The target was a deazaflavin-dependent oxidoreductase of the nitroreductase family, from Micromonosporaceae. Its site was a mostly helical surface on which leucines lay among acidic side chains.

Target sequence: MTATDETRQALERQRTIEITTTGRRSGQPRRTETWRYRAGGRYWLTGSPGSRDWYANVLAHPEFTLHLADQDFQARARPVTDPDERALVFGEIVLTLDWAESLESWIAGSPLVEIELLG

Starting 66-residue minibinder: QSEEAAKKKLYSLFGKKLVRILKKAFKTKGALADGFIQALVENKGLSEEEAAIMVADLASDEEDLQ

This is the structural model for those sequences.
């Protein structure tokens, strides 16, 4: 089993994950808990509308570490800024969840990156 | 019958405003629509036929049903 396959299997089993990003100003590792989301056979990071430190960090330094099942995997954040792609991704994410009352605000103002696995 | 039920469920899942936003997005990013059928089947209990009808409605140029 390859490292990428192992990462995908871990991501399938864990909604709550930890990531380590590079601090935008300090350059120091910053570890935080977040949720991974699924859409289109791919994995995403997002959060409610507004500022997020992890998002600012990955915009400045897109490589980050996924901490899954006591293993570390390297990843790269691909920001999703195109409004149509955002709408489709969030629309599909909502189908995996039972709460969608704020979908319009998430499409308009939430951070959204695809998790690209570095293999 | 199954077509009408699938359309009703689409508006129940998203509401009229979000359906409009999604229709616009499907016109420009249709390649990303392939995952919607699968997500509807896996997560919302639709048959493949029902999901395909719903996605076809989202991808259509038809704006209104009277």
């Amino acid at each position: 089993m390859t490292a990428t396959d192992e990462t995908r299997q871990a991501l399938e089993r864990q909604r709550t994950i930890e990531i380590t990003t590079t601090g935008r100003r300090s350059g120091q590792p910053r570890r935080t808990e977040t949720w991974r989301y699924r859409a289109g056979g791919r994995y995403w990071l997002t959060g409610s509308p507004g500022s997020r430190d992890w998002y600012a960090n990955v915009l400045a330094h897109p490589e980050f570490t996924l901490h899954l099942a006591d293993q570390d995997f390297q990843a790269r954040a691909r920001p999703v800024t195109d409004p149509d792609e955002r709408a489709l991704v969030f629309g599909e994410i909502v189908l995996t969840l039972d709460w969608a009352e704020s979908l319009e605000s998430w499409i308009a103002g939430s951070p959204l990156v695809e998790i690209e696995l570095l293999g | 019958q199954s077509e009408e039920a699938a359309k009703k469920k689409l508006y129940s899942l998203f509401g009229k405003k979000l359906v409009r936003i999604l229709k616009k997005a499907f016109k420009t990013k249709g390649a990303l629509a392939d995952g919607f059928i699968q997500a509807l089947v896996e997560n919302k209990g639709l048959s493949e036929e029902e999901a395909a009808i719903m996605v076809a409605d989202l991808a259509s140029d038809e704006e209104d049903l009277q």

The binder faced this site mainly through helices 2 and 3. A script chose the changes, and each variant was built on the running best and compared with it. Every structure and binding outcome here was computed, with no experimental measurement.

## Variant 1: p.Leu18Ser

Binder Leu18, in helix 2, rested against target Leu103. With p.Leu18Ser, predicted binding was greatly improved, and this became the running best. Ser18 kept the contact, while binder Phe14 and Leu22 now also reached Leu103. The smaller side chain may have let its neighbours close around the target leucine.

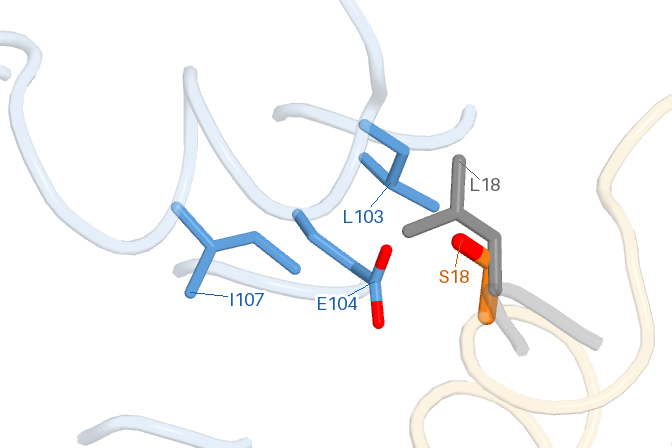
Binder p.Leu18Ser, with the old side chain in gray, the new one in orange, and target Leu103, Glu104 and Ile107 in blue. The close-ups each come from a single predicted structure, whose polar contacts are dashed; the text counts only contacts that most of the models share.

## Variant 2: p.Leu13Ile + p.Gly35Ser

Binder Leu13 in helix 1 grazed target Trp99, and Gly35 in helix 3 grazed target Glu92. The double variant ranked higher, and both changes were carried forward. Ile13 only brushed target Leu95, whereas Ser35 met target Gly40 and hydrogen-bonded to Glu92. Binder Lys29 regained a salt bridge to target Asp82 seen in the starting design, and binder Phe36 lost contact with Leu95. The new hydrogen bond was a plausible contributor, but neither change was tested alone.

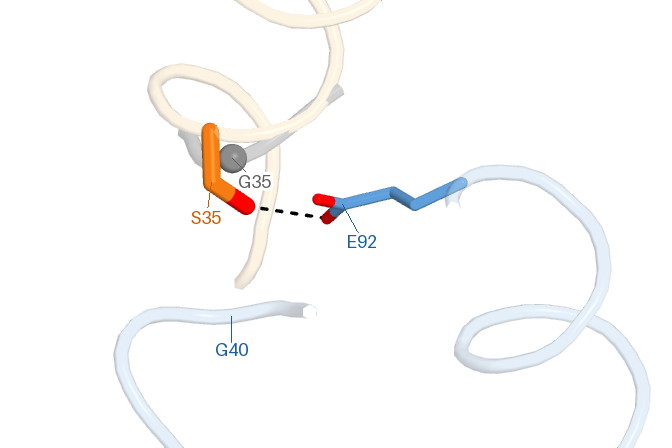
Binder p.Gly35Ser with target Gly40 and Glu92.

## Variant 3: p.Leu32Met

Binder Leu32, in the loop between helices 2 and 3, lay against target Leu88. Methionine left predicted binding essentially unchanged and was not retained. Met32 reached target Ala39 and Val89 as well as Leu88, so broader contact brought no evident benefit.

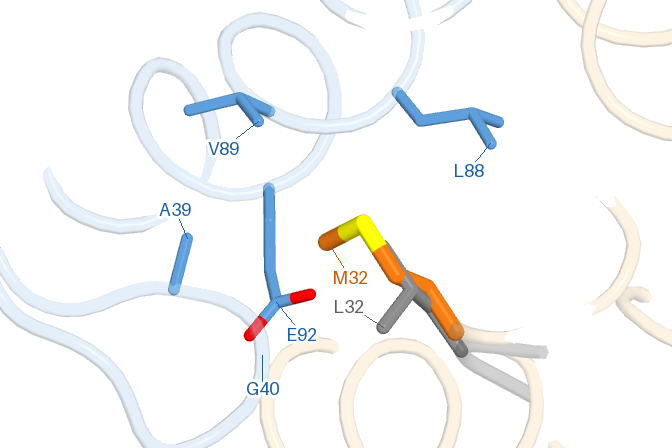
Binder p.Leu32Met among target Ala39, Gly40, Leu88, Val89 and Glu92.

## Variant 4: p.Ile21Gln

In helix 2, binder Ile21 made glancing contact with target Ala87, Glu104 and Ile107. The change to glutamine was predicted to be harmless, and the running best stood. Gln21 settled against Ile107, and binder Ser18 hydrogen-bonded to the backbone of Glu104. The isoleucine had probably contributed little hydrophobic burial.

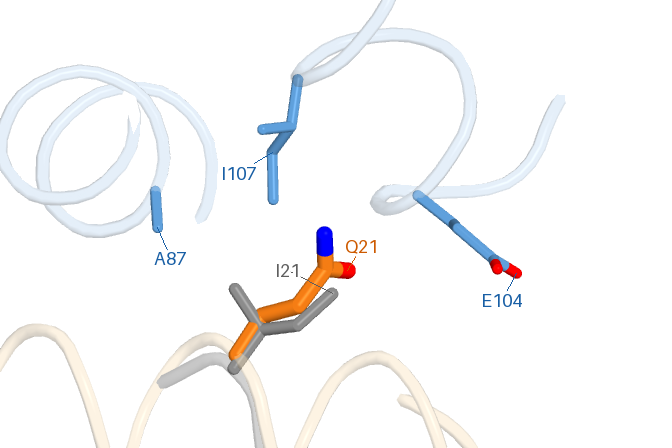
Binder p.Ile21Gln beside target Ala87, Glu104 and Ile107.

## Variant 5: p.Leu40Glu

Binder Leu40, in helix 3, sat against target Leu95. The glutamate variant was far less likely to bind, by the model, and was discarded. It could not be placed reliably on the target, leaving its contacts unknown. A carboxylate would presumably be costly to bury against leucine, especially on an already acidic surface.

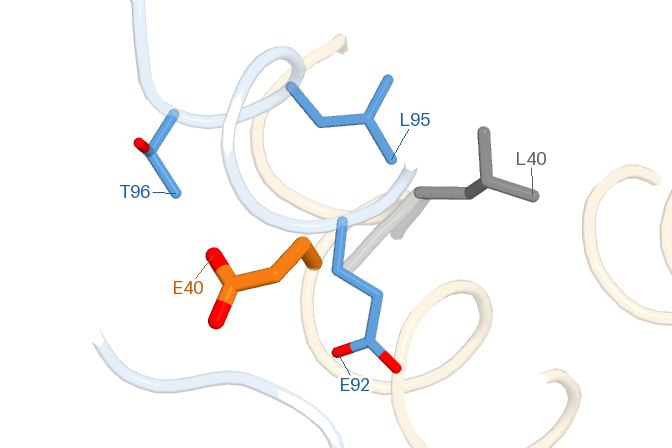
Binder p.Leu40Glu, overlaid on the earlier design's pose, with target Glu92, Leu95 and Thr96.

## Variant 6: p.Asp57Tyr

Binder Asp57, in helix 4, had no consistent contact with the target. The change to tyrosine was predicted to be helpful and joined the running best. Tyr57 had no lasting partner on the target either, so the contacts did not explain the gain. An effect on the binder's fold or net charge was possible.

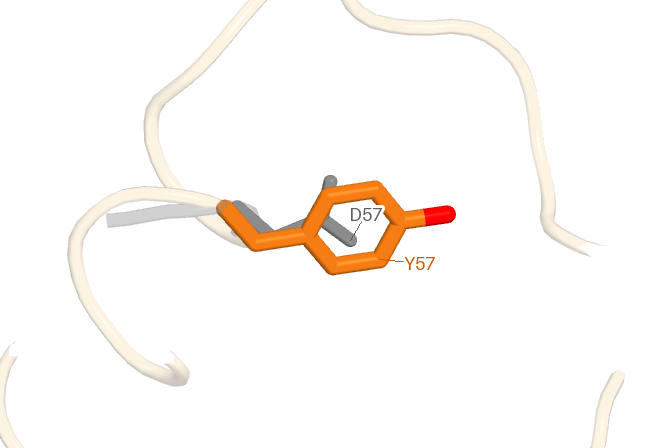
Binder p.Asp57Tyr, with no target residue near enough to be drawn.

## Variant 7: p.Ala25Tyr

Binder Ala25, in helix 2, was tucked against target Asp84 and Leu88. Predicted affinity was much lower with tyrosine, which was not kept. Tyr25 touched target Pro83, Asp84 and Ala87 but not Leu88. Binder Ile21 gained contact with target Glu104, but binder Lys17 lost its packing there, and at Asp84 the binder lost both the Lys24 salt bridge and Thr28 packing. The ring probably needed more room than this close approach allowed.

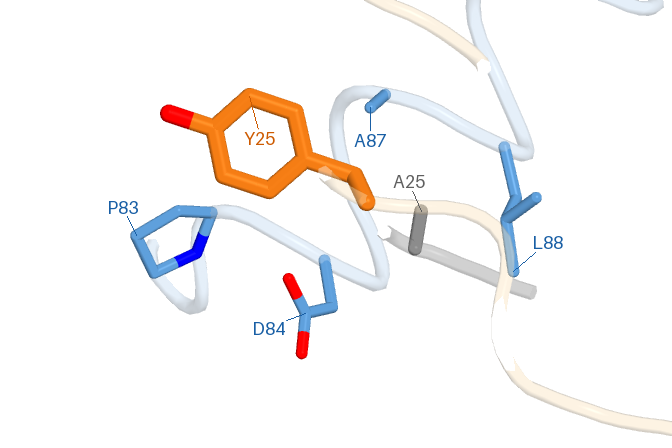
Binder p.Ala25Tyr with target Pro83, Asp84, Ala87 and Leu88.

## Variant 8: p.Phe14Arg + p.Ala25Val

Binder Phe14, in helix 1, covered target Gly91, Leu95 and Leu103, while Ala25 met target Asp84 and Leu88. Together the changes greatly reduced predicted binding, and both were dropped. No trustworthy arrangement of the complex emerged. Arginine may have put charge on a nonpolar patch, and branched valine may have crowded the Ala25 position, but their effects could not be separated.

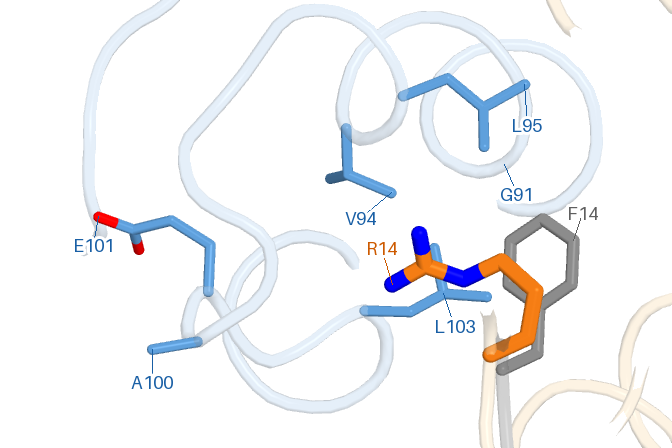
Binder p.Phe14Arg with target residues including Gly91, Val94, Leu95 and Leu103.

## Variant 9: p.Thr28Tyr + p.Phe36Arg

Binder Thr28, in helix 2, touched and hydrogen-bonded to target Asp84, and Phe36, in helix 3, lay over target Gly91 and Glu92. This variant ranked lower and was set aside. Tyr28 held no consistent contact, while Arg36 formed a salt bridge with Glu92 and touched target Leu95. The binder shifted: its Phe14 traded target Leu103 for Val94, and its Lys24 and Ala25 lost their interactions with Asp84. The new ion pair apparently did not offset the losses, although either change could have been responsible.

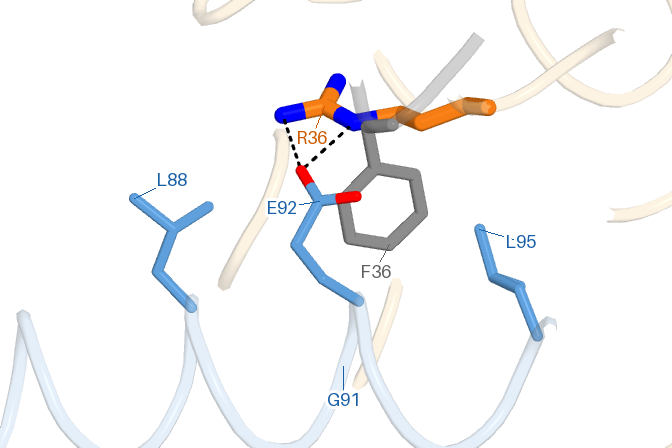
Binder p.Phe36Arg with target Leu88, Gly91, Glu92 and Leu95.

## Variant 10: p.Lys29Glu + p.Leu32Lys

Binder Lys29, in helix 2, formed a salt bridge with target Asp82 and lay along Asp84, Glu85 and Leu88, the last also touched by binder Leu32. Predicted binding was about the same with both changes, and neither was adopted. Glu29 kept the packing despite bringing like charge near Asp82, and Lys32 only skimmed target Glu92. The salt bridge and loop contact seemed dispensable, though the opposite charge changes may have compensated for each other.

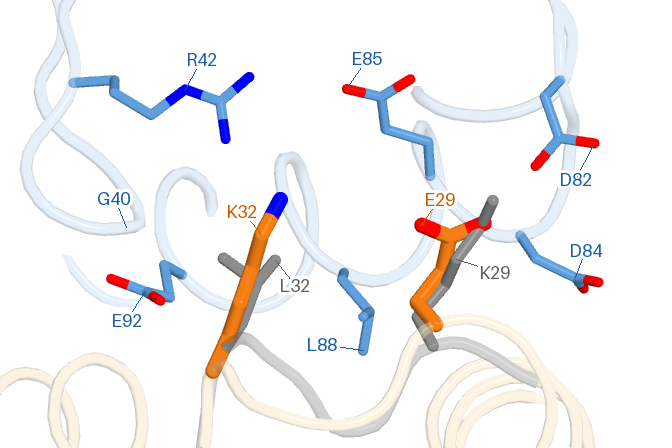
Binder p.Lys29Glu + p.Leu32Lys with target residues including Asp82, Asp84, Glu85, Leu88 and Glu92.

## Variant 11: p.Lys17Arg

Binder Lys17, in helix 2, lay against target Glu104 and formed a salt bridge with it. The arginine variant ranked about level with the running best, which stayed in place. Arg17 preserved both interactions, and binder Ile21 also reached Glu104. Either long, positive side chain appeared to suit this acidic partner.

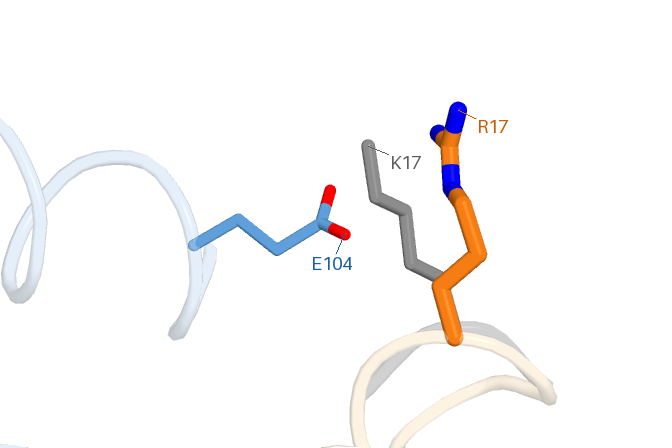
Binder p.Lys17Arg beside target Glu104.

## Variant 12: p.Asn43Leu

Binder Asn43, in helix 3, contacted target Leu95 and Thr96. With leucine, predicted affinity was much lower, and the change was rejected. Leu43 touched the same residues, so the contacts offered no explanation. A nonpolar target neighbour evidently did not guarantee that a nonpolar replacement would suit.

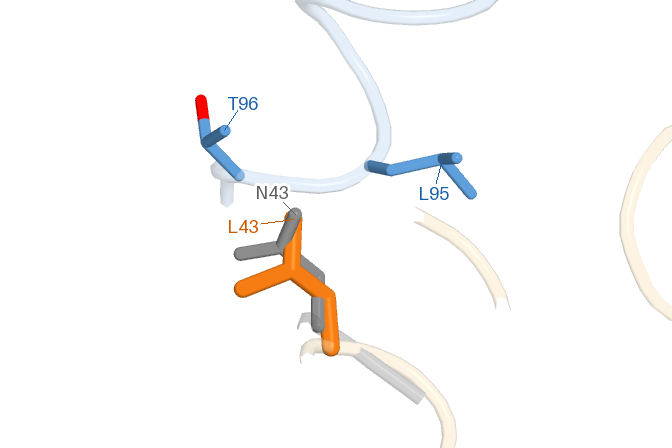
Binder p.Asn43Leu with target Leu95 and Thr96.

## Variant 13: p.Asn43Asp

Binder Asn43, still against target Leu95 and Thr96, was next replaced by the similarly shaped aspartate. Predicted binding was reduced, and asparagine stayed. Asp43 again kept both contacts. Taken with the larger loss for leucine, this suggested a preference for a neutral polar amide, perhaps because it can donate hydrogen bonds, although none to the target was seen.

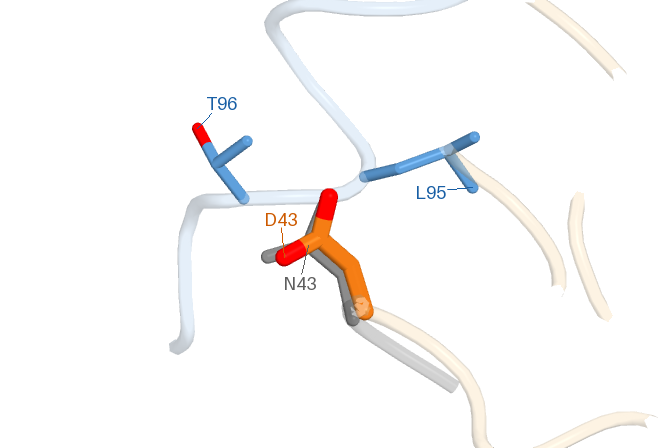
Binder p.Asn43Asp with target Leu95 and Thr96.

## Variant 14: p.Ala25Leu

Leucine replaced binder Ala25, whose methyl group faced target Asp84 and Leu88. The change was predicted to be very harmful and was not carried forward. Leu25 kept both contacts and added target Ala87. However, binder Lys24 lost its salt bridge to Asp84, and binder Lys17 and Phe26 lost packing against target Glu104 and Leu88, respectively. As with tyrosine, added bulk probably disturbed the seating of helix 2.

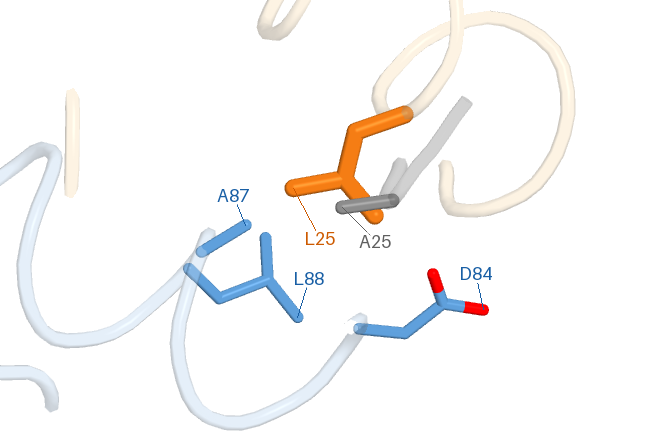
Binder p.Ala25Leu with target Asp84, Ala87 and Leu88.

## Variant 15: p.Ser12Lys + p.Leu32Met

Binder Ser12, in helix 1, had no regular partner on the target, while loop residue Leu32 touched target Leu88. Predicted affinity was similar after both changes, so the running best was kept. Lys12 found no stable contact, and Met32 spread across target Ala39, Gly40, Leu88, Val89 and Glu92. As in variant 3, the wider reach brought no clear gain, possibly because ordering a flexible methionine carries a cost.

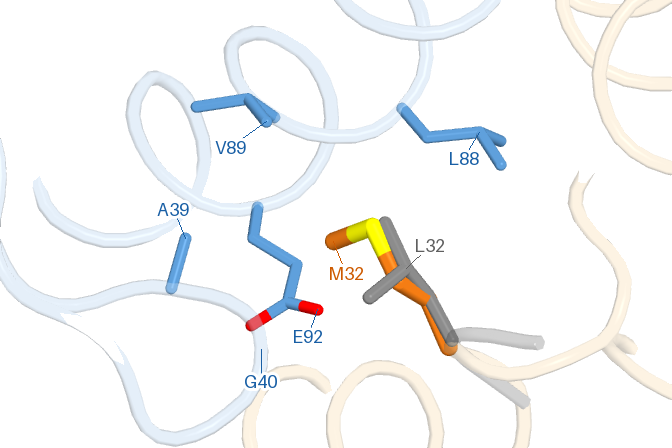
Binder p.Leu32Met with target Ala39, Gly40, Leu88, Val89 and Glu92.

## Variant 16: p.Phe36Ile

The ring of binder Phe36, in helix 3, rested on target Gly91 and Glu92. The isoleucine variant was less likely to bind, by the model, and was not adopted. Ile36 retained only Glu92. Binder Leu32 and Ala39 gained contact with target Val89 and Leu95, respectively, while binder Lys29 lost target Glu85. A flat ring probably covered the helix surface at Gly91 better, since neither isoleucine nor the earlier arginine kept that contact.

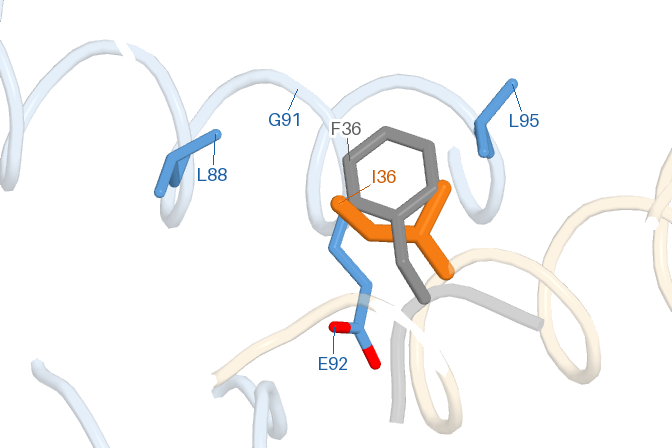
Binder p.Phe36Ile with target Leu88, Gly91, Glu92 and Leu95.

## Final design

The overall best was variant 6, carrying p.Leu13Ile + p.Leu18Ser + p.Gly35Ser + p.Asp57Tyr. It ranked far higher than the start, and its interface was predicted with confidence.

Final sequence: QSEEAAKKKLYSIFGKKSVRILKKAFKTKGALADSFIQALVENKGLSEEEAAIMVAYLASDEEDLQ

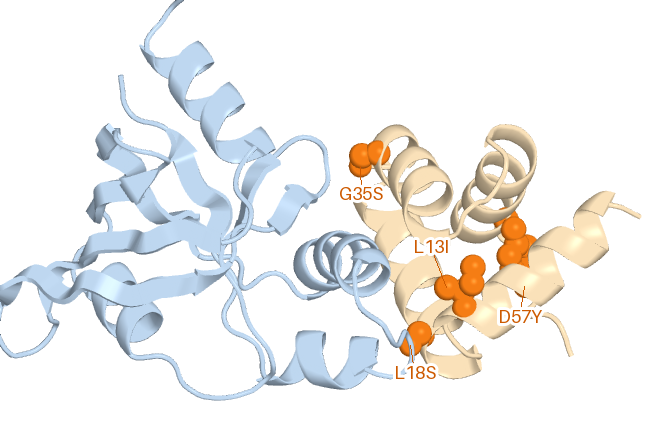
The final complex, with the target in pale blue, the binder in pale orange, and side chains that differ from the start as orange spheres.

## What the predictions favored

The predictions favored nonpolar cover for target Leu88, Gly91, Leu95 and Leu103, supplied by binder Phe14, Leu22, Phe26, Phe36 and Leu40. Single changes supported the aromatic ring at binder position 36 and the hydrophobic side chain at 40. Small residues were preferred at 18 (serine) and 25 (alanine), and neutral asparagine at 43.

Around this core, binder Lys17 and Lys24 paired with target Glu104 and Asp84, and binder Thr28 and Ser35 hydrogen-bonded to target Asp84 and Glu92. Arginine served equally at 17, and positions 21, 29 and 32 tolerated the replacements tried. Tyrosine at 57 was favored without steady target contact.

The predictions argued against bulk at binder position 25, negative charge at 40, leucine or aspartate at 43, and loss of the ring at 36. Arginine at 14 was suspect but never tested alone. Extra contacts or a new salt bridge did not improve predicted binding when the existing fit was disturbed.